A nanobody against a dihydrodipicolinate synthase family protein

A proline, its side chain closed into a ring with its own backbone, sits among the loops of the surface we are looking at. Our target is a dihydrodipicolinate synthase family protein from Eubacteriales, possibly just one domain of it.

Here is the target: MNTEFIKGIIVPILTPVDKNEVIDEGKMRKQVDFVIDGGFSGILAFGSNGEFYMTEEDEMMKALKIMLNHASGRVPVYMGIGAISTKKCIRIAKAAAAAGADGISVLQPMFLKPTEEELYLHFKRIADAVSDTPMLLYNNPG

And here is the starting binder, a nanobody of 113 residues: QVQLQESGGGLVQPGGSLRLSCAASGTDVSLSLMGWYRQAPGKERELVASISRAGRIYYAESVEGRFTISRDNVKNTLYLQMNSLKPEDTAMYYCRDLFTQSWGQGTQVTVSS

This is the structural model for those sequences.
Amino acid sequence: MNTEFIKGIIVPILTPVDKNEVIDEGKMRKQVDFVIDGGFSGILAFGSNGEFYMTEEDEMMKALKIMLNHASGRVPVYMGIGAISTKKCIRIAKAAAAAGADGISVLQPMFLKPTEEELYLHFKRIADAVSDTPMLLYNNPG
Amino acid sequence: QVQLQESGGGLVQPGGSLRLSCAASGTDVSLSLMGWYRQAPGKERELVASISRAGRIYYAESVEGRFTISRDNVKNTLYLQMNSLKPEDTAMYYCRDLFTQSWGQGTQVTVSS
Repeated sequence: MNTEFIKGIIVPILTPVDKNEVIDEGKMRKQVDFVIDGGFSGILAFGSNGEFYMTEEDEMMKALKIMLNHASGRVPVYMGIGAISTKKCIRIAKAAAAAGADGISVLQPMFLKPTEEELYLHFKRIADAVSDTPMLLYNNPG
Repeated sequence: QVQLQESGGGLVQPGGSLRLSCAASGTDVSLSLMGWYRQAPGKERELVASISRAGRIYYAESVEGRFTISRDNVKNTLYLQMNSLKPEDTAMYYCRDLFTQSWGQGTQVTVSS
């Protein structure tokens, strides 16, 4: 895994929806503009476990594509992948890579207490499956 | 360690062309979001062009149609072809890996009659 020097502040954003629970592209573009104008180092889509678990995969990809199109390469856009099975993480990571994500951010599993070896193998298998896409490892000790 | 080395800058007349190169080591230009920035005297660094892992390309409005970003994955090198150069393009040009937040040392481009 080649993530040697990921630096700067990556801003998690939530997917705004209108009163009909349809993605609000205008508010999303404003959030992306805020990150770019603030000089931050990137955007993290679905960095919240709650949002990740509550959003269908096709809606996640739709939101990701809107962010990518508006950011347009001015900052990297990372896809957050919640703490789920390794097989499911790989499927979603591949979908995000195919959608053009600049990288993926994988949360440490929180519902199980894996051994260090099990955790290493989890991240290694995901990284190997999307070796053409940079990967961030997110550790939330709280 | 990521190292980025720019070259190809120089003095040119208005309307001229230059090709900037950025040789990279410690990172793979084909797997990162790579960008060219410039900084004119007294101004902030601004993004000029970028190319993503997936091939998405960005150009600043002031250079669109005149500049072309590309990469050579075999040489691990990022390029900026600059055509129809204007005095306003005079700046120090920097290569950046936006994934690692790494910068090169810069190469000077001066457009003057």

Numbering runs sequentially along each chain and follows no antibody scheme. Every structure and outcome here is computed, not measured.

We begin with S52->F, in the binder's CDR2. According to the prediction, this variant binds far worse than the starting design. The serine only grazes target D102, whereas phenylalanine presses against G73, V75, P76 and D102. The binder shifts, and its L33 trades target G73 and V75 for D102, so the ring probably needs more room than the original fit allows. We keep serine.

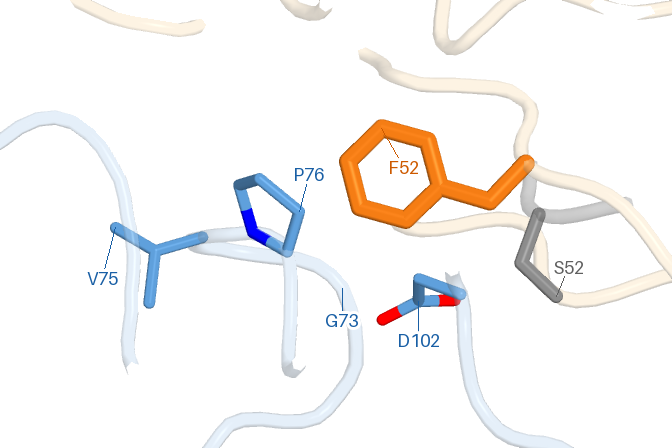
S52->F beside target G73, V75, P76 and D102, with the old side chain gray, the new one orange and the target's residues blue. These views use one predicted model apiece and draw its polar contacts as dashes; the text counts only contacts that most of the models share.

Next comes S30->R + L31->I, in CDR1. The predicted effect on binding is an improvement. S30 has no steady partner, but arginine forms a salt bridge with target D132, which leucine and isoleucine at 31 both touch. The charge pair is a tempting explanation, though the changes arrive together and neither can take sole credit. Both go forward.

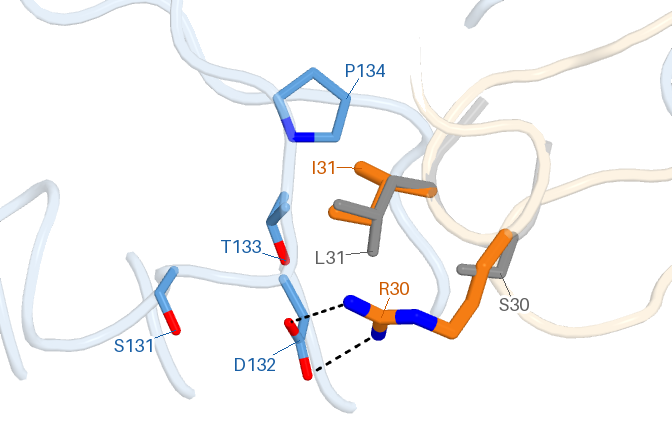
S30->R + L31->I beside target S131, D132, T133 and P134.

Carrying R30->P + F99->P, the binder is expected to be much weaker than the best design so far. P30 touches target D132 but cannot form the salt bridge. In CDR3, F99 lies against target Y78, P134 and L136; P99 keeps P134 and makes a backbone hydrogen bond with Y78. Binder R53 also loses its hydrogen bond to target A101. Prolines may distort both loops, and we take neither.

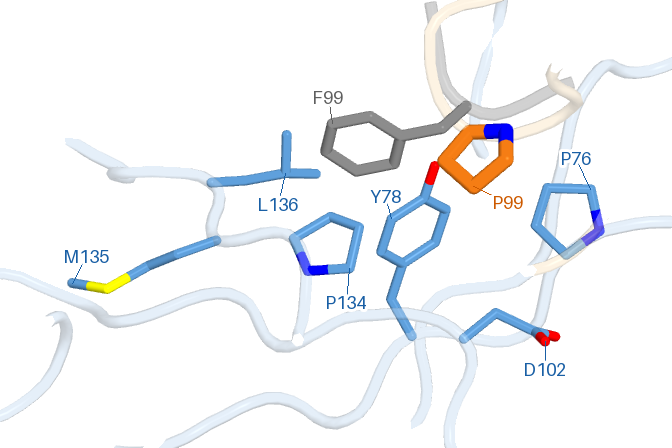
F99->P among target P76, Y78, P134 and L136.

For Y58->Q + F99->K, the computed outcome is a large loss. Beforehand, Y58 in CDR2 rests against target R74, and F99 against a mostly nonpolar patch. The variant cannot be placed reliably, so we can only infer that flexible polar chains substitute poorly for one or both rings. Both changes are dropped.

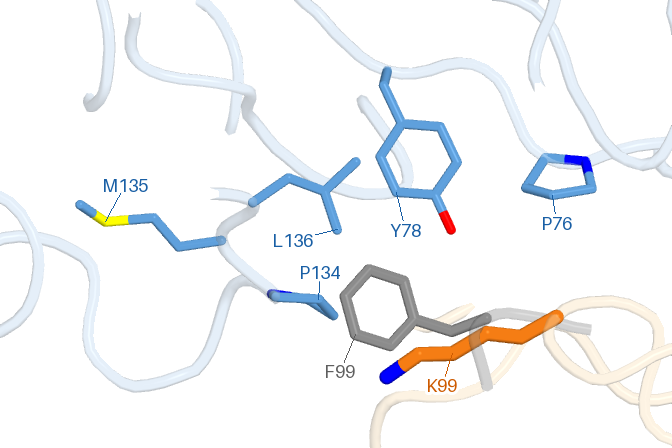
F99->K with target P76, Y78, P134 and L136.

The thing to know about Y58->F is that it leaves the modelled interaction about as it is. Phenylalanine meets target R74 as tyrosine does, which suggests the hydroxyl adds little. Tyrosine stays.

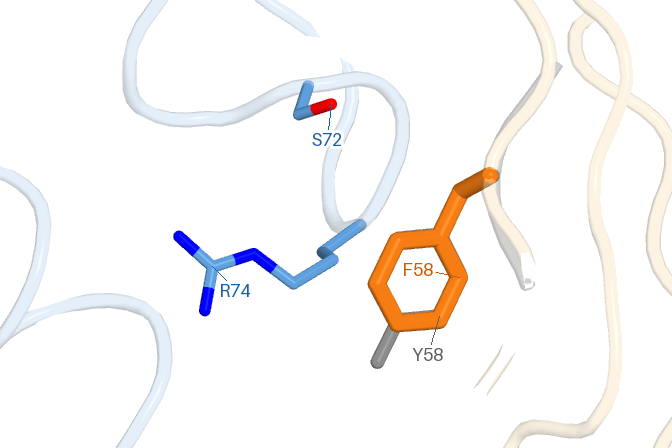
Y58->F beside target S72 and R74.

With F99->L, we have a stronger predicted binder than the best design so far. Leucine gives up target Y78 and L136, keeps P134 and picks up P76. A smaller, branched hydrophobic side chain may settle against these prolines more comfortably than a flat ring. L99 goes forward with R30 and I31.

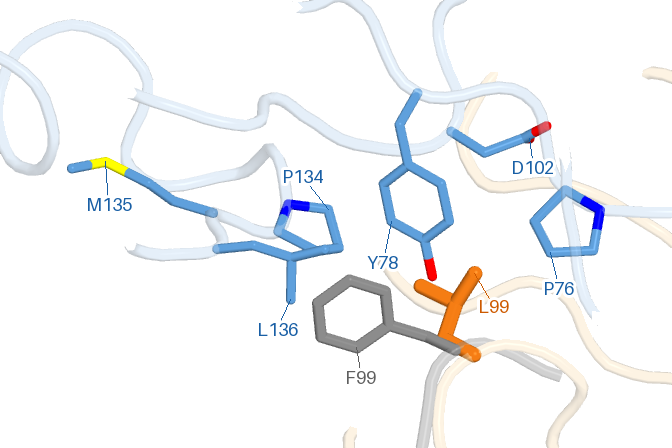
F99->L among target P76, Y78, P134 and L136.

Next door in CDR3, the prediction says that L98->S binds far worse. L98 lies against target P76, and with serine there the binder has no dependable placement. A short polar side chain presumably cannot cover the proline's nonpolar ring. We keep L98.

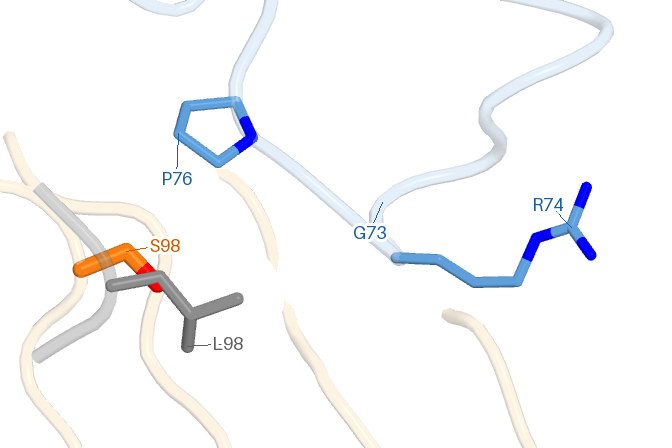
L98->S, laid onto the earlier design's pose, beside target G73, R74 and P76.

The computed effect of R30->S + L99->F, judged against the best design so far, is a reduction in binding. The salt bridge to target D132 disappears, and position 99 leaves target P76 for Y78 and L136. We already know that phenylalanine does less well than leucine here, so this step cannot tell us what the arginine alone is worth. R30 and L99 remain.

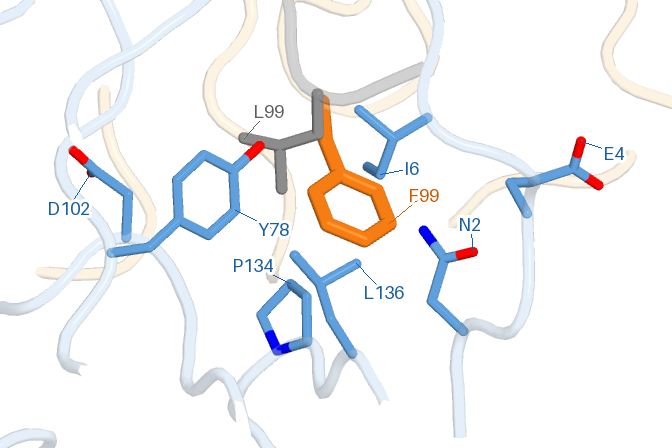
L99->F among target Y78, D102, P134 and L136.

Carrying R56->Y in CDR2, the binder is predicted to be weaker. Arginine runs along target N69 and S72, where a helix gives way to a loop, while tyrosine touches L68 instead. The long, flexible side chain seems better matched to those polar residues, and it stays.

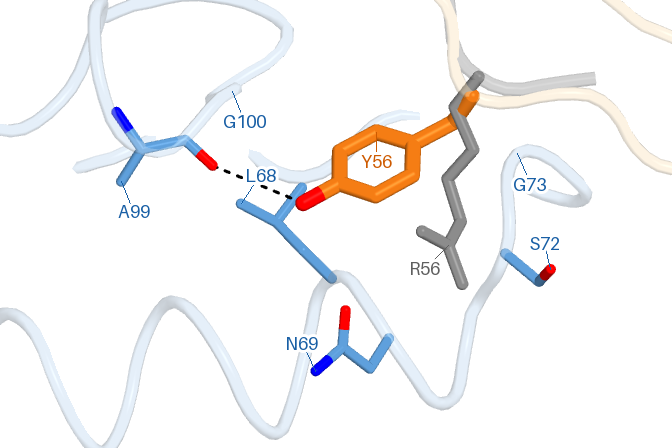
R56->Y near target L68, N69, S72 and G73.

The modelled outcome of L99->D is a large loss of binding. Leucine's contacts are with target P76 and P134, and the aspartate variant yields no trustworthy arrangement to compare. Burying a charge against these nonpolar rings would probably cost it water without supplying a partner. Leucine stays.

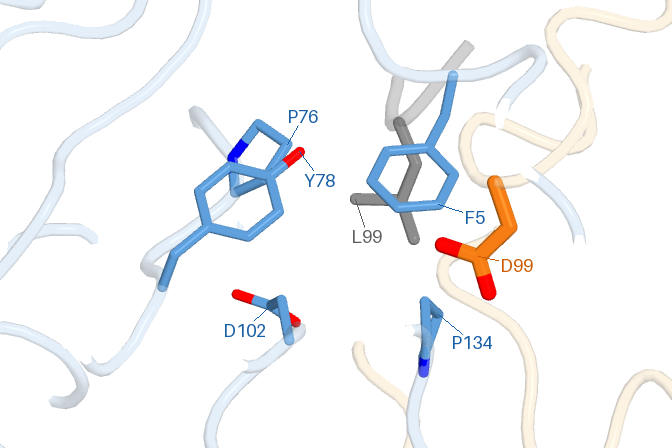
L99->D with target P76, Y78, D102 and P134.

What we learn about R56->I is that it greatly weakens the predicted interaction. Isoleucine keeps target S72 but loses N69, while binder L33 gains target V75. As with tyrosine, leaving N69 may matter, although the contacts do not explain so large a drop. We keep R56.

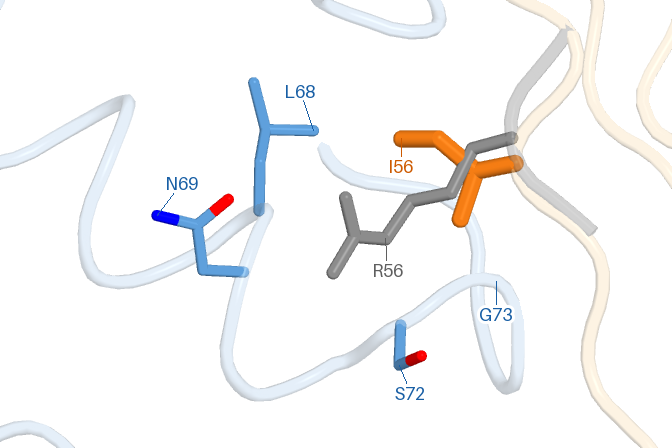
R56->I near target L68, N69, S72 and G73.

With S50->Y + L99->F, we have a far weaker predicted binder. S50, in CDR2, hydrogen-bonds to the backbone of target G73. Tyrosine bonds to the backbones of both S72 and G73, and F99 adds contacts that include a backbone hydrogen bond with target K7. But binder L47 and Y58 lose target R74, and binder R56 loses S72. Phenylalanine alone costs less than this, so the bulky tyrosine probably displaces its neighbours. Neither change is kept.

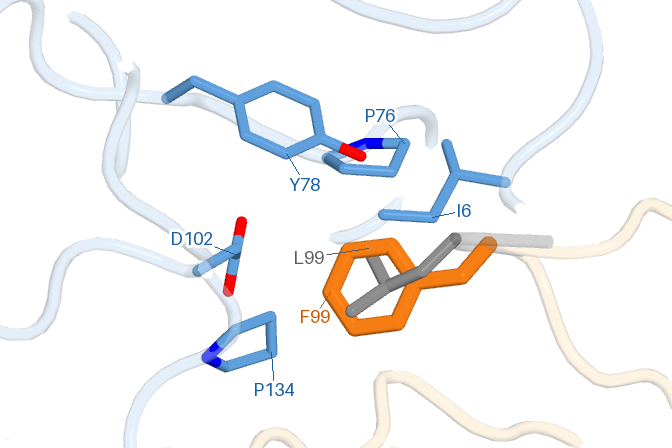
L99->F among target P76, Y78, D102 and P134.

According to the prediction, R53->I in CDR2 binds worse than the best design so far. Arginine hydrogen-bonds to the backbone of target A97 and A101, which an isoleucine side chain cannot do. Isoleucine touches target D102 and P134 instead, and binder L99 gains a backbone bond with target K7, apparently too little compensation. R53 stays.

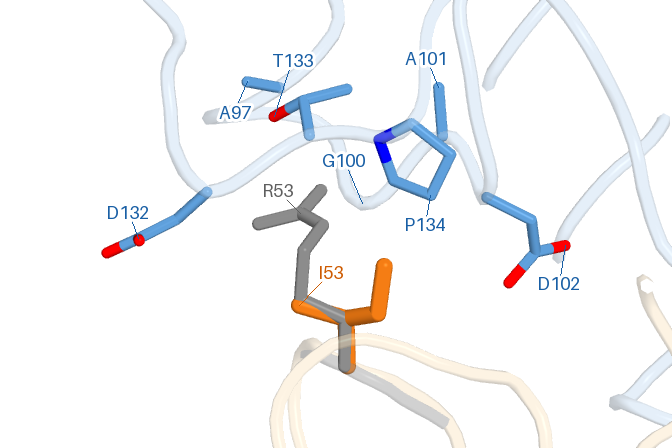
R53->I near target A97, A101, D102 and P134.

The computed effect of Y58->W is roughly neutral. Tryptophan keeps the contact with target R74 and adds S72, without clear benefit. Any of the aromatic faces tried seems adequate against this arginine, and we stay with tyrosine.

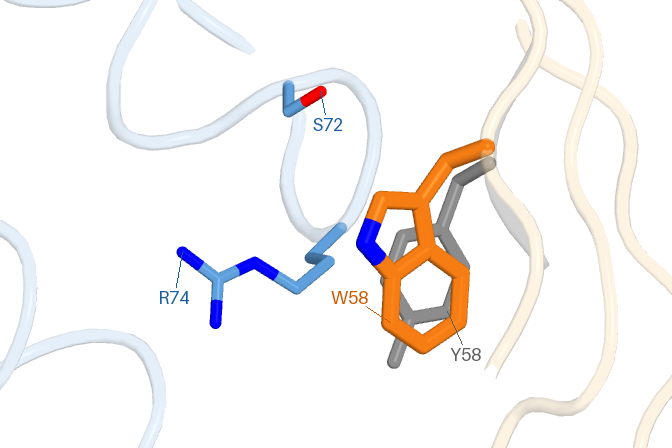
Y58->W beside target S72 and R74.

Carrying S50->R + Y58->L, the binder is expected to be much weaker. R50 touches target G73 without serine's hydrogen bond. L58 leaves target R74 and only brushes S72, and the binder's framework residue L47 loses R74 too. Crowding at 50, the missing ring at 58, or both could be responsible. We take neither change.

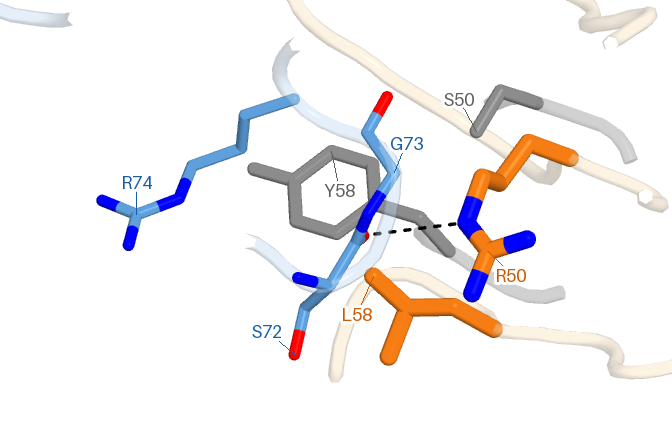
S50->R + Y58->L beside target S72, G73 and R74.

The best design overall therefore carries S30->R + L31->I + F99->L. It is predicted to bind far better than the start, with a confidently modelled interface.

Here is its sequence: QVQLQESGGGLVQPGGSLRLSCAASGTDVRISLMGWYRQAPGKERELVASISRAGRIYYAESVEGRFTISRDNVKNTLYLQMNSLKPEDTAMYYCRDLLTQSWGQGTQVTVSS

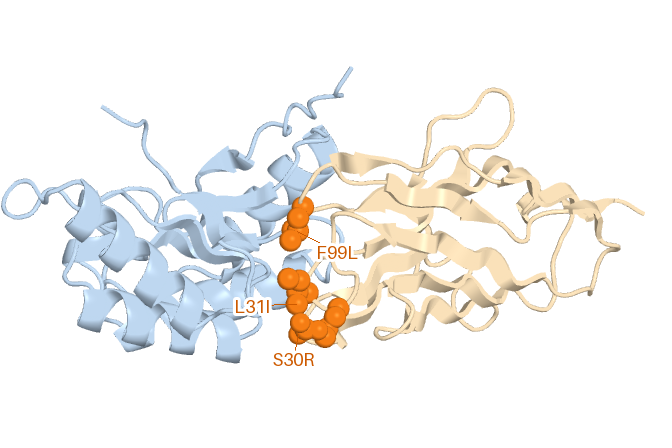
The whole final complex, target pale blue and binder pale orange, with the side chains that differ from the start as orange spheres.

So what does this target want? The predictions favor leucines at binder positions 98 and 99, covering target P76 and P134, with binder L33 also against P76. They favor R30 and I31 as a pair beside target D132. In CDR2, they favor an arginine at 53 that bonds to the target's backbone, another at 56 along target N69 and S72, and an aromatic ring at 58 that joins binder L47 against target R74. Small serines appear to suit 50 and 52, with S50 bonding to target G73. Binder Q101 adds a hydrogen bond to target S41, though its worth is untested.

The predictions argue against bulk at 52 and probably 50, a small polar residue at 98, a charge at 99, and hydrophobic replacements for the CDR2 arginines. Prolines at 30 and 99 together also fare badly. Above all, be wary of a larger side chain that gains contacts of its own while its neighbours lose theirs.